User: Which surface does this nanobody cover on its target, a YD repeat-containing protein from Haladaptatus?

Target, possibly a single domain: MPHRDSDYTPLSPMATEALTHLRTRFGSSESFTYEQAGRVLREHDIESVLVDDLLETLLLRGYLYEVGDNLRITD

Starting nanobody: QVQLVESGGGLVQAGGSLRLSCAASGRTFGISAMGWFRQAPGKEREFVAVVSRSGSYTDYAHSVKGRFTISRDNAKNTVYLQMNSLKPEDTAVYYCAVLVRLSSSTREKYWGQGTQVTVSS

Co-folded model of the target and the binder:
Amino acid sequence: MPHRDSDYTPLSPMATEALTHLRTRFGSSESFTYEQAGRVLREHDIESVLVDDLLETLLLRGYLYEVGDNLRITD
Amino acid sequence: QVQLVESGGGLVQAGGSLRLSCAASGRTFGISAMGWFRQAPGKEREFVAVVSRSGSYTDYAHSVKGRFTISRDNAKNTVYLQMNSLKPEDTAVYYCAVLVRLSSSTREKYWGQGTQVTVSS
């Protein structure tokens, strides 16, 4: 299981909000697509122009990781 | 494959400035988020800053906010870190990292080799 690259630096409020919405919708072992993740964020009024940016920020920082064509949340 | 080469590190006195660069080469189509991380001796690597593909979204570690500015030049596939008001606690090896979009459903993360920044009192 991959883990976060930076465990000691907190996320920004906006990225924290995005991660919290994903954690509420998806279980820790649940795989989901970028489209499913994007839909969750948009349903919580995150602007569409920011969705990819926030998902990529979470991925780059290790809060998400890829399994095949899907994502999972890092524990 | 993408190769990342950091430059611009060095020795500087507290209060000084440095500008780091990270140039990407190889299969650079699809480069999306770019960022900087750092690792001080005996510590784990920590996040410093990130900039989105368009440059419209940036984020910073609280400890560097207001002093560091991330930017990018997409024509050169290069990300920069302008570091002002440097403090001894900024001493670390600085690494750039990028995501490359391979498809709508897949990205890969690449890391540079690091550049040393040393801030003396």
């Amino acid at each position: 299981m991959p883990h976060r690259d930076s465990d000691y630096t907190p996320l920004s409020p906006m990225a924290t909000e995005a991660l919290t919405h994903l954690r509420t919708r998806f279980g820790s072992s649940e795989s989901f697509t970028y489209e499913q993740a994007g839909r969750v964020l948009r349903e919580h009024d995150i602007e569409s122009v920011l969705v990819d940016d926030l998902l990529e920020t979470l991925l780059l920082r290790g809060y998400l990781y890829e399994v095949g064509d899907n994502l999972r949340i890092t524990d | 494959q993408v190769q990342l080469v950091e430059s611009g590190g060095g020795l500087v006195q507290a209060g000084g400035s440095l500008r780091l660069s990270c140039a990407a080469s190889g299969r650079t189509f699809g480069i999306s988020a770019m960022g900087w991380f750092r690792q001080a001796p005996g510590k784990e690597r920590e996040f410093v800053a990130v900039v989105s593909r368009s440059g419209s979204y940036t984020d910073y570690a609280h400890s560097v906010k207001g002093r560091f500015t991330i930017s990018r030049d997409n024509a050169k596939n290069t990300v920069y870190l302008q570091m002002n008001s440097l403090k001894p606690e900024d001493t670390a090896v600085y690494y750039c990292a990028v995501l490359v979009r391979l498809s709508s459903s897949t990205r890969e993360k690449y890391w540079g080799q690091g550049t040393q920044v040393t801030v003396s009192s």

Model: It covers a largely helical patch where the target's acidic Asp53 and Glu56 lie among Leu54, Thr57, Leu59 and Leu60, and reaches Glu66 and the N-terminal loop. All structures and outcomes here come from computed predictions, not measurements.

User: What does p.Arg101Ser do in the binder's CDR3?

Model: Arg101 forms a salt bridge with target Glu56. The variant is expected to be a weaker binder than the starting design. Serine makes no lasting contact, probably lacking the necessary reach and charge.

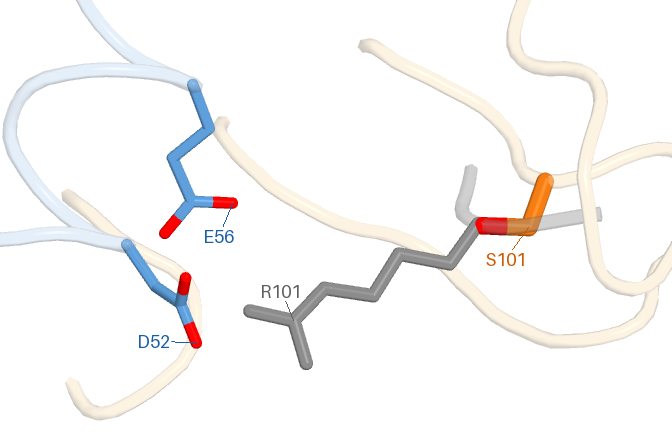
Position 101 in p.Arg101Ser, old side chain gray and new orange, with target Asp52 and Glu56 in blue. These views use one predicted model apiece and draw its polar contacts as dashes; the discussion ignores those that don't recur across predictions.

User: And p.Thr106His, in the same loop?

Model: Thr106 only grazes target Tyr34, Glu66, Gly68 and Asp69. A stronger binder is expected, and this becomes the incumbent, the design that further mutations build on. Histidine hydrogen-bonds to target Glu66 and binder Ser105 to target Asp69, plausibly securing the loop.

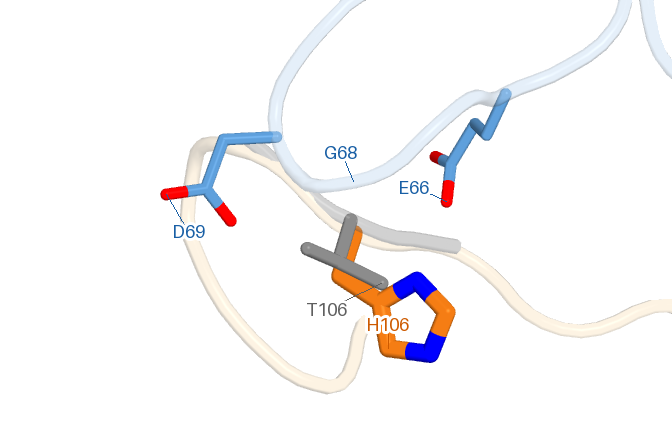
The p.Thr106His site with target Glu66, Gly68 and Asp69.

User: What about neighboring p.Arg107Asp?

Model: Arg107 rests against target Tyr34, pairs with Glu56 and makes a backbone hydrogen bond to Glu66. This variant is expected to bind more weakly. Aspartate keeps the backbone bond and hydrogen-bonds to Tyr34, but losing the salt bridge and placing negative charge near Glu66 probably cost more.

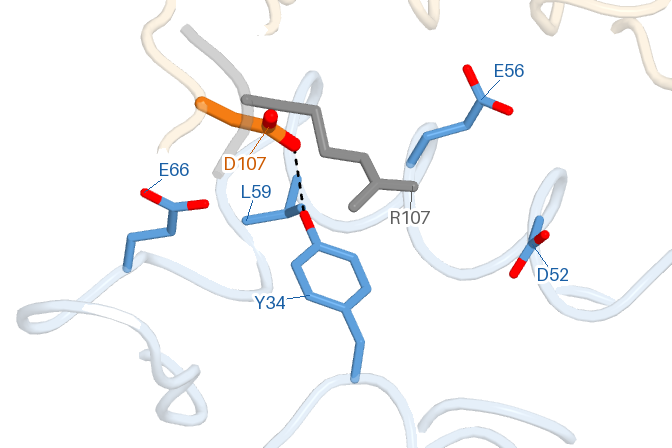
The p.Arg107Asp site with target Tyr34, Glu56 and Glu66.

User: How does p.Arg101Met fare?

Model: It replaces the arginine paired with target Glu56. The expectation is a weaker binder. Methionine, like serine, finds no stable contact, suggesting that length cannot substitute for charge.

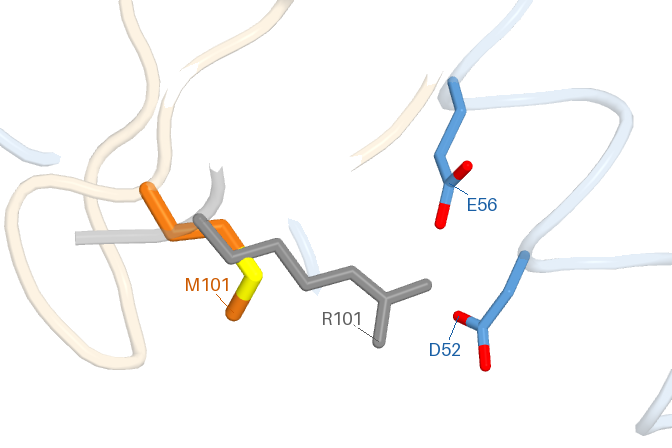
Target Asp52 and Glu56 near p.Arg101Met.

User: And p.Arg107Tyr?

Model: Arg107 contacts target Tyr34, Glu56 and Glu66. Predicted binding weakens, so the incumbent stays. Tyrosine touches all of these plus target Leu59, but its hydrogen bond to Glu56 may be a poor exchange for the salt bridge.

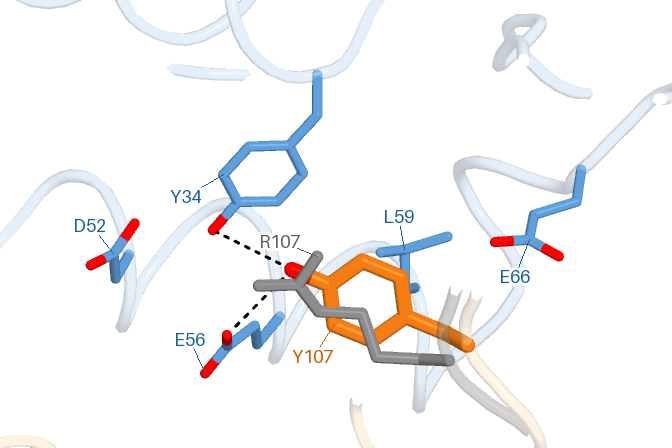
Target Tyr34, Glu56, Leu59 and Glu66 around p.Arg107Tyr.

User: What if p.Ser32Leu, p.Ala33Leu, p.Gly55Thr and p.Ser105Thr come together?

Model: In CDR1, Ser32 and the Ala33 backbone hydrogen-bond to target Glu56. CDR2's Gly55 has no regular partner, and CDR3's Ser105 bonds to target Asp69. The combination is expected to be a stronger binder and becomes the incumbent. Leu32 lies against target Glu56, and Leu33 against Glu56, Thr57 and Leu60. Thr55 stays free, while Thr105 keeps the Asp69 bond. Fuller coverage of the helix may help, though no single mutation can be credited.

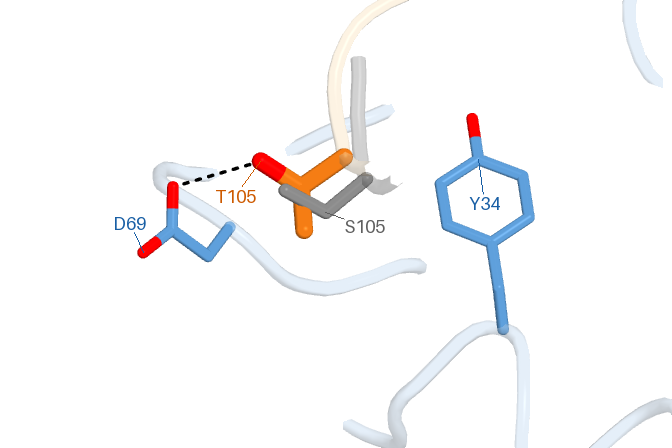
The p.Ser105Thr site with target Tyr34 and Asp69.

User: What does p.Arg107Tyr do on this background?

Model: Here Arg107 contacts target Tyr34 and Glu66, without the Glu56 salt bridge. Expected binding is about unchanged, and arginine stays. Tyrosine preserves those contacts and adds target Leu59; perhaps it is tolerated because there is no bridge to lose.

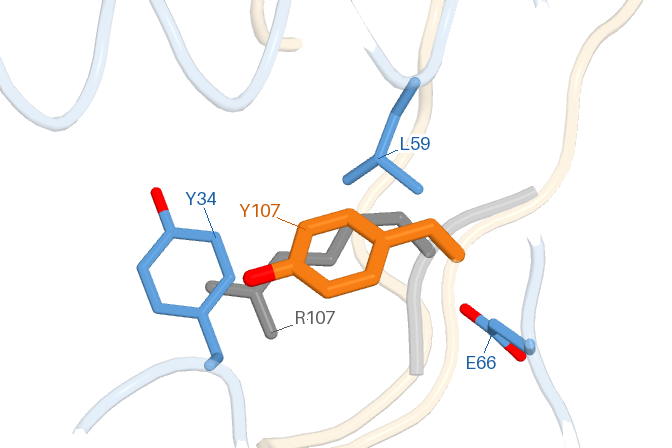
Target Tyr34, Leu59 and Glu66 around p.Arg107Tyr.

User: How about p.Leu33Met, p.Asp59Leu, p.Thr105Arg and p.Lys109Tyr together?

Model: Leu33 sits on the target helix, CDR2's Asp59 bonds to target Ser12, Thr105 bonds to target Asp69, and CDR3's Lys109 touches target Leu60. A far weaker binder is expected. The variant cannot be placed reliably, so contacts cannot identify the cause.

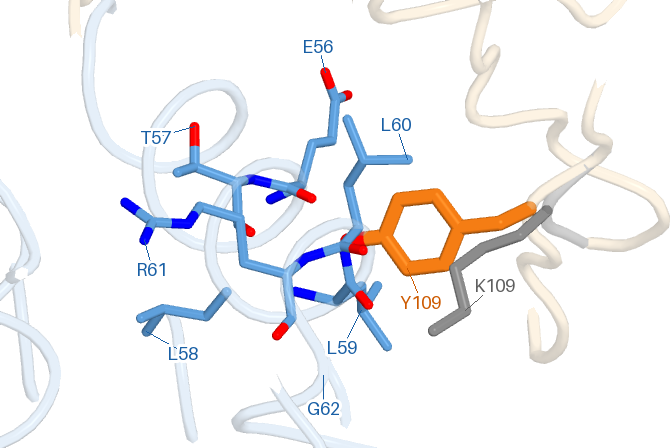
The p.Lys109Tyr site, overlaid on the incumbent's pose, with target Leu59, Leu60 and Arg61.

User: What about p.Tyr57Met in CDR2?

Model: Tyr57 lies across target Leu50, Asp53 and Leu54. The variant is expected to be a weaker binder. Methionine retains only Asp53, suggesting that the broad ring covers the leucines better.

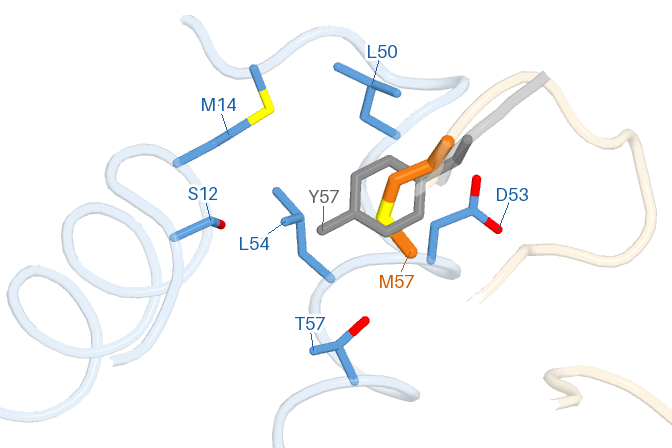
Target Leu50, Asp53 and Leu54 around p.Tyr57Met.

User: And p.Leu33Arg?

Model: Leu33 nestles against target Glu56, Thr57 and Leu60. Binding is predicted to be much weaker. No dependable arrangement emerges, so it is only an inference that a long, charged side chain fits poorly here.

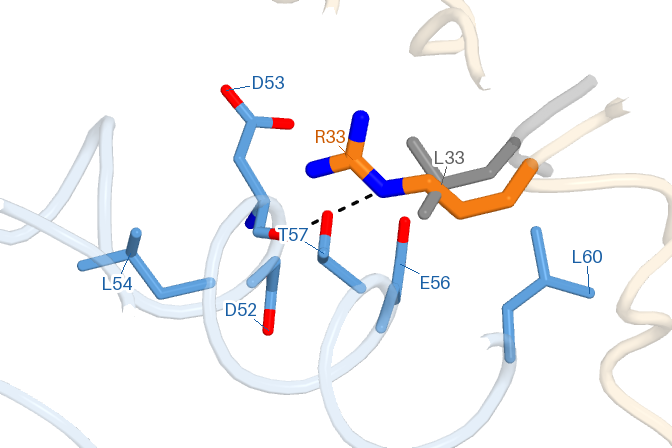
The p.Leu33Arg site with target Glu56, Thr57 and Leu60.

User: What comes of combining p.Leu32Ala, p.His106Ser, p.Arg107Tyr and p.Glu108Gln?

Model: Leu32 touches target Glu56, His106 now bonds to target Asp69, Arg107 meets target Tyr34 and Glu66, and Glu108 has no persistent contact. An equally strong binder is expected, roughly, so the incumbent stands. Ala32 and Ser106 merely brush the target and Gln108 stays free, but Tyr107 adds target Glu56 and Leu59. Gains may offset losses.

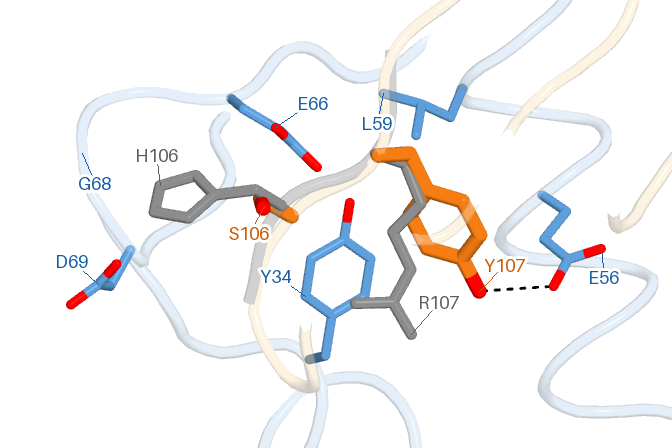
The p.Arg107Tyr and p.His106Ser sites with target Tyr34, Glu56, Glu66 and Asp69.

User: What does p.Tyr57Gly do?

Model: It removes the ring covering target Leu50, Asp53 and Leu54. This is expected to be a far weaker binder. Glycine scarcely reaches Asp53, and binder Asp59 loses its bond to target Ser12. Taken with methionine, this suggests that side-chain bulk matters here.

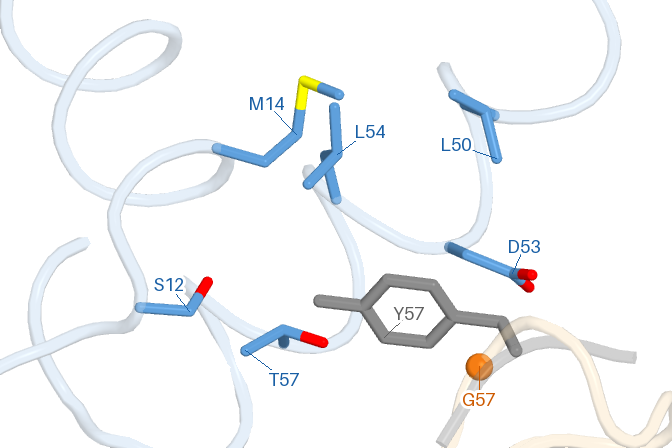
Target Ser12, Leu50, Asp53 and Leu54 around p.Tyr57Gly.

User: And p.Phe29Asp in CDR1?

Model: Phe29 has no sustained contact with the target. The prediction is a stronger binder, which becomes the incumbent. Asp29 has no partner either, although binder Ser52 and Thr55 gain hydrogen bonds to target Asp53. The effect may be indirect; the contacts do not show how.

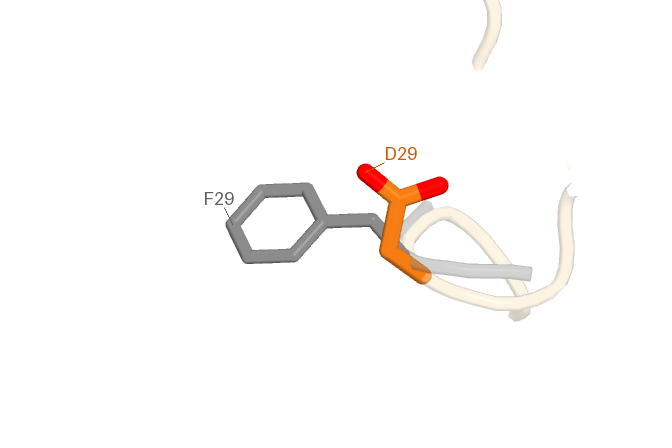
The p.Phe29Asp site, with no target residue near enough to draw.

User: What about p.Ser104Asp in CDR3?

Model: Ser104 just skims target Tyr34. Binding is expected to stay much the same, and serine is retained. Aspartate is equally peripheral, which probably explains the indifference.

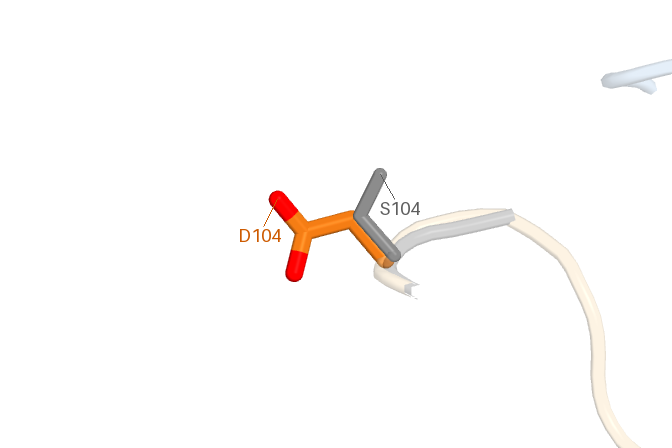
The p.Ser104Asp site, with no target residue within drawing range.

User: How do p.Val50Met, p.Val98Pro, p.Leu99Phe and p.Lys109Met fare together?

Model: CDR2's Val50 grazes target Thr57 and Leu60. In CDR3, Val98 grazes target Leu60, Leu99 touches target Glu56, and Lys109 pairs with target Asp5 while bonding to the backbone of Leu59 and Leu60. A much weaker binder is expected. Met50 brushes Thr57, Pro98 loses contact, Phe99 spreads onto Leu59 and Leu60, and Met109 keeps only nonpolar contact with Leu60. Lysine's lost bonds or proline's backbone constraint could be responsible, but neither is isolated.

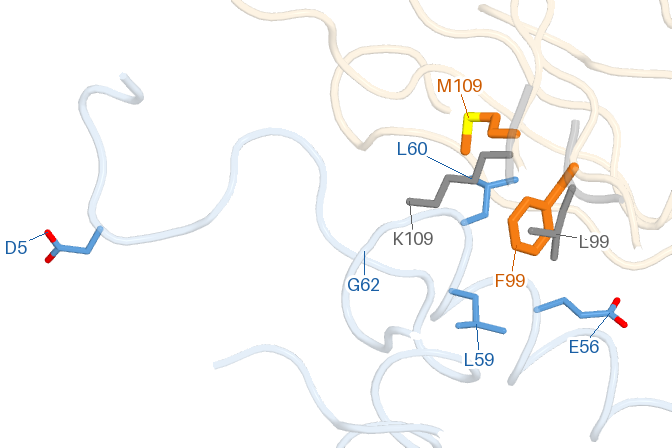
The p.Leu99Phe and p.Lys109Met sites with target Asp5, Glu56, Leu59 and Leu60.

User: And p.Leu99Asn alone?

Model: Leu99 rests on target Glu56. Expected binding is far weaker. Asparagine hydrogen-bonds to Glu56 and touches target Leu60, yet bonds elsewhere to target Asp53 and Asp5 disappear. A polar residue here may shift how the nanobody sits.

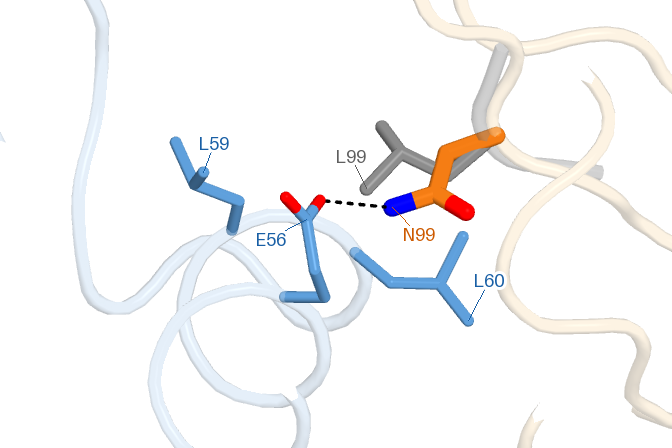
Target Glu56, Leu59 and Leu60 around p.Leu99Asn.

User: What about p.Arg107Lys?

Model: Arg107 leans on target Tyr34 and bonds through backbone to Glu66. A comparable binder is expected, leaving the incumbent in place. Lysine keeps both contacts and touches target Glu56, although binder Lys109 loses its bridge to target Asp5. Similar length and charge probably suffice.

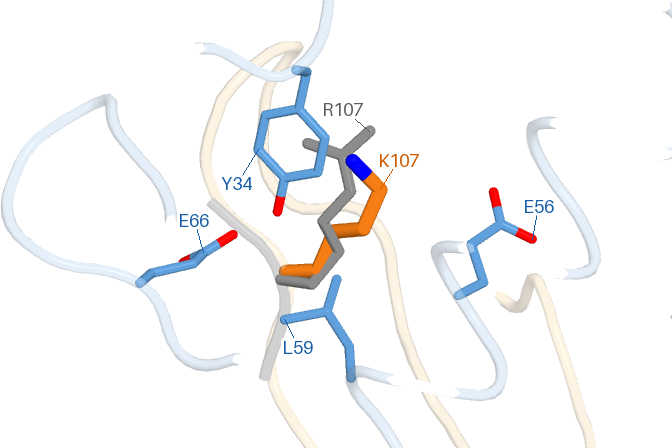
Target Tyr34, Glu56 and Glu66 around p.Arg107Lys.

User: Which design is best overall, and what does this target want?

Model: The best carries p.Phe29Asp, p.Ser32Leu, p.Ala33Leu, p.Gly55Thr, p.Ser105Thr and p.Thr106His. It is expected to be a far stronger binder than the start, with a confidently modelled interface.

Final nanobody: QVQLVESGGGLVQAGGSLRLSCAASGRTDGILLMGWFRQAPGKEREFVAVVSRSTSYTDYAHSVKGRFTISRDNAKNTVYLQMNSLKPEDTAVYYCAVLVRLSSTHREKYWGQGTQVTVSS

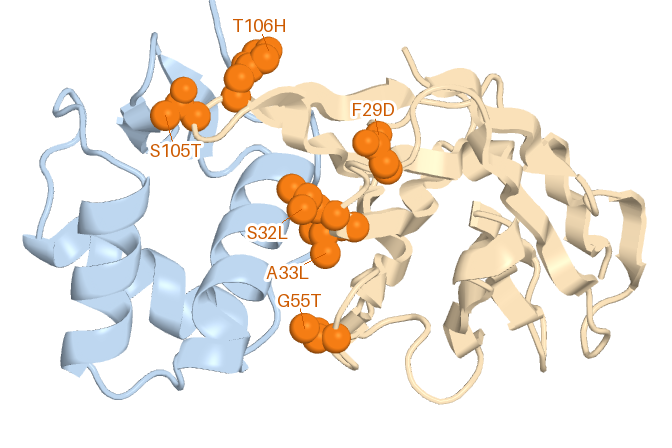
The whole final complex, target pale blue and binder pale orange, with changed side chains as orange spheres.

The predictions favor a nonpolar center on the target helix: leucines at binder positions 33 and 99, and a broad aromatic at 57. Around it they favor partners for the target's acids: binder Ser52 and Thr55 for Asp53, Thr105 for Asp69, His106 for Glu66 and Lys109 for Asp5, though several are never varied alone. They also prefer aspartate at binder position 29 and, on the early backgrounds, arginine at 101. Position 107 accepts lysine or tyrosine once its salt bridge is absent. They disfavor arginine at 33, asparagine at 99, trimming the ring at 57, and an acid at 107 beside target Glu66.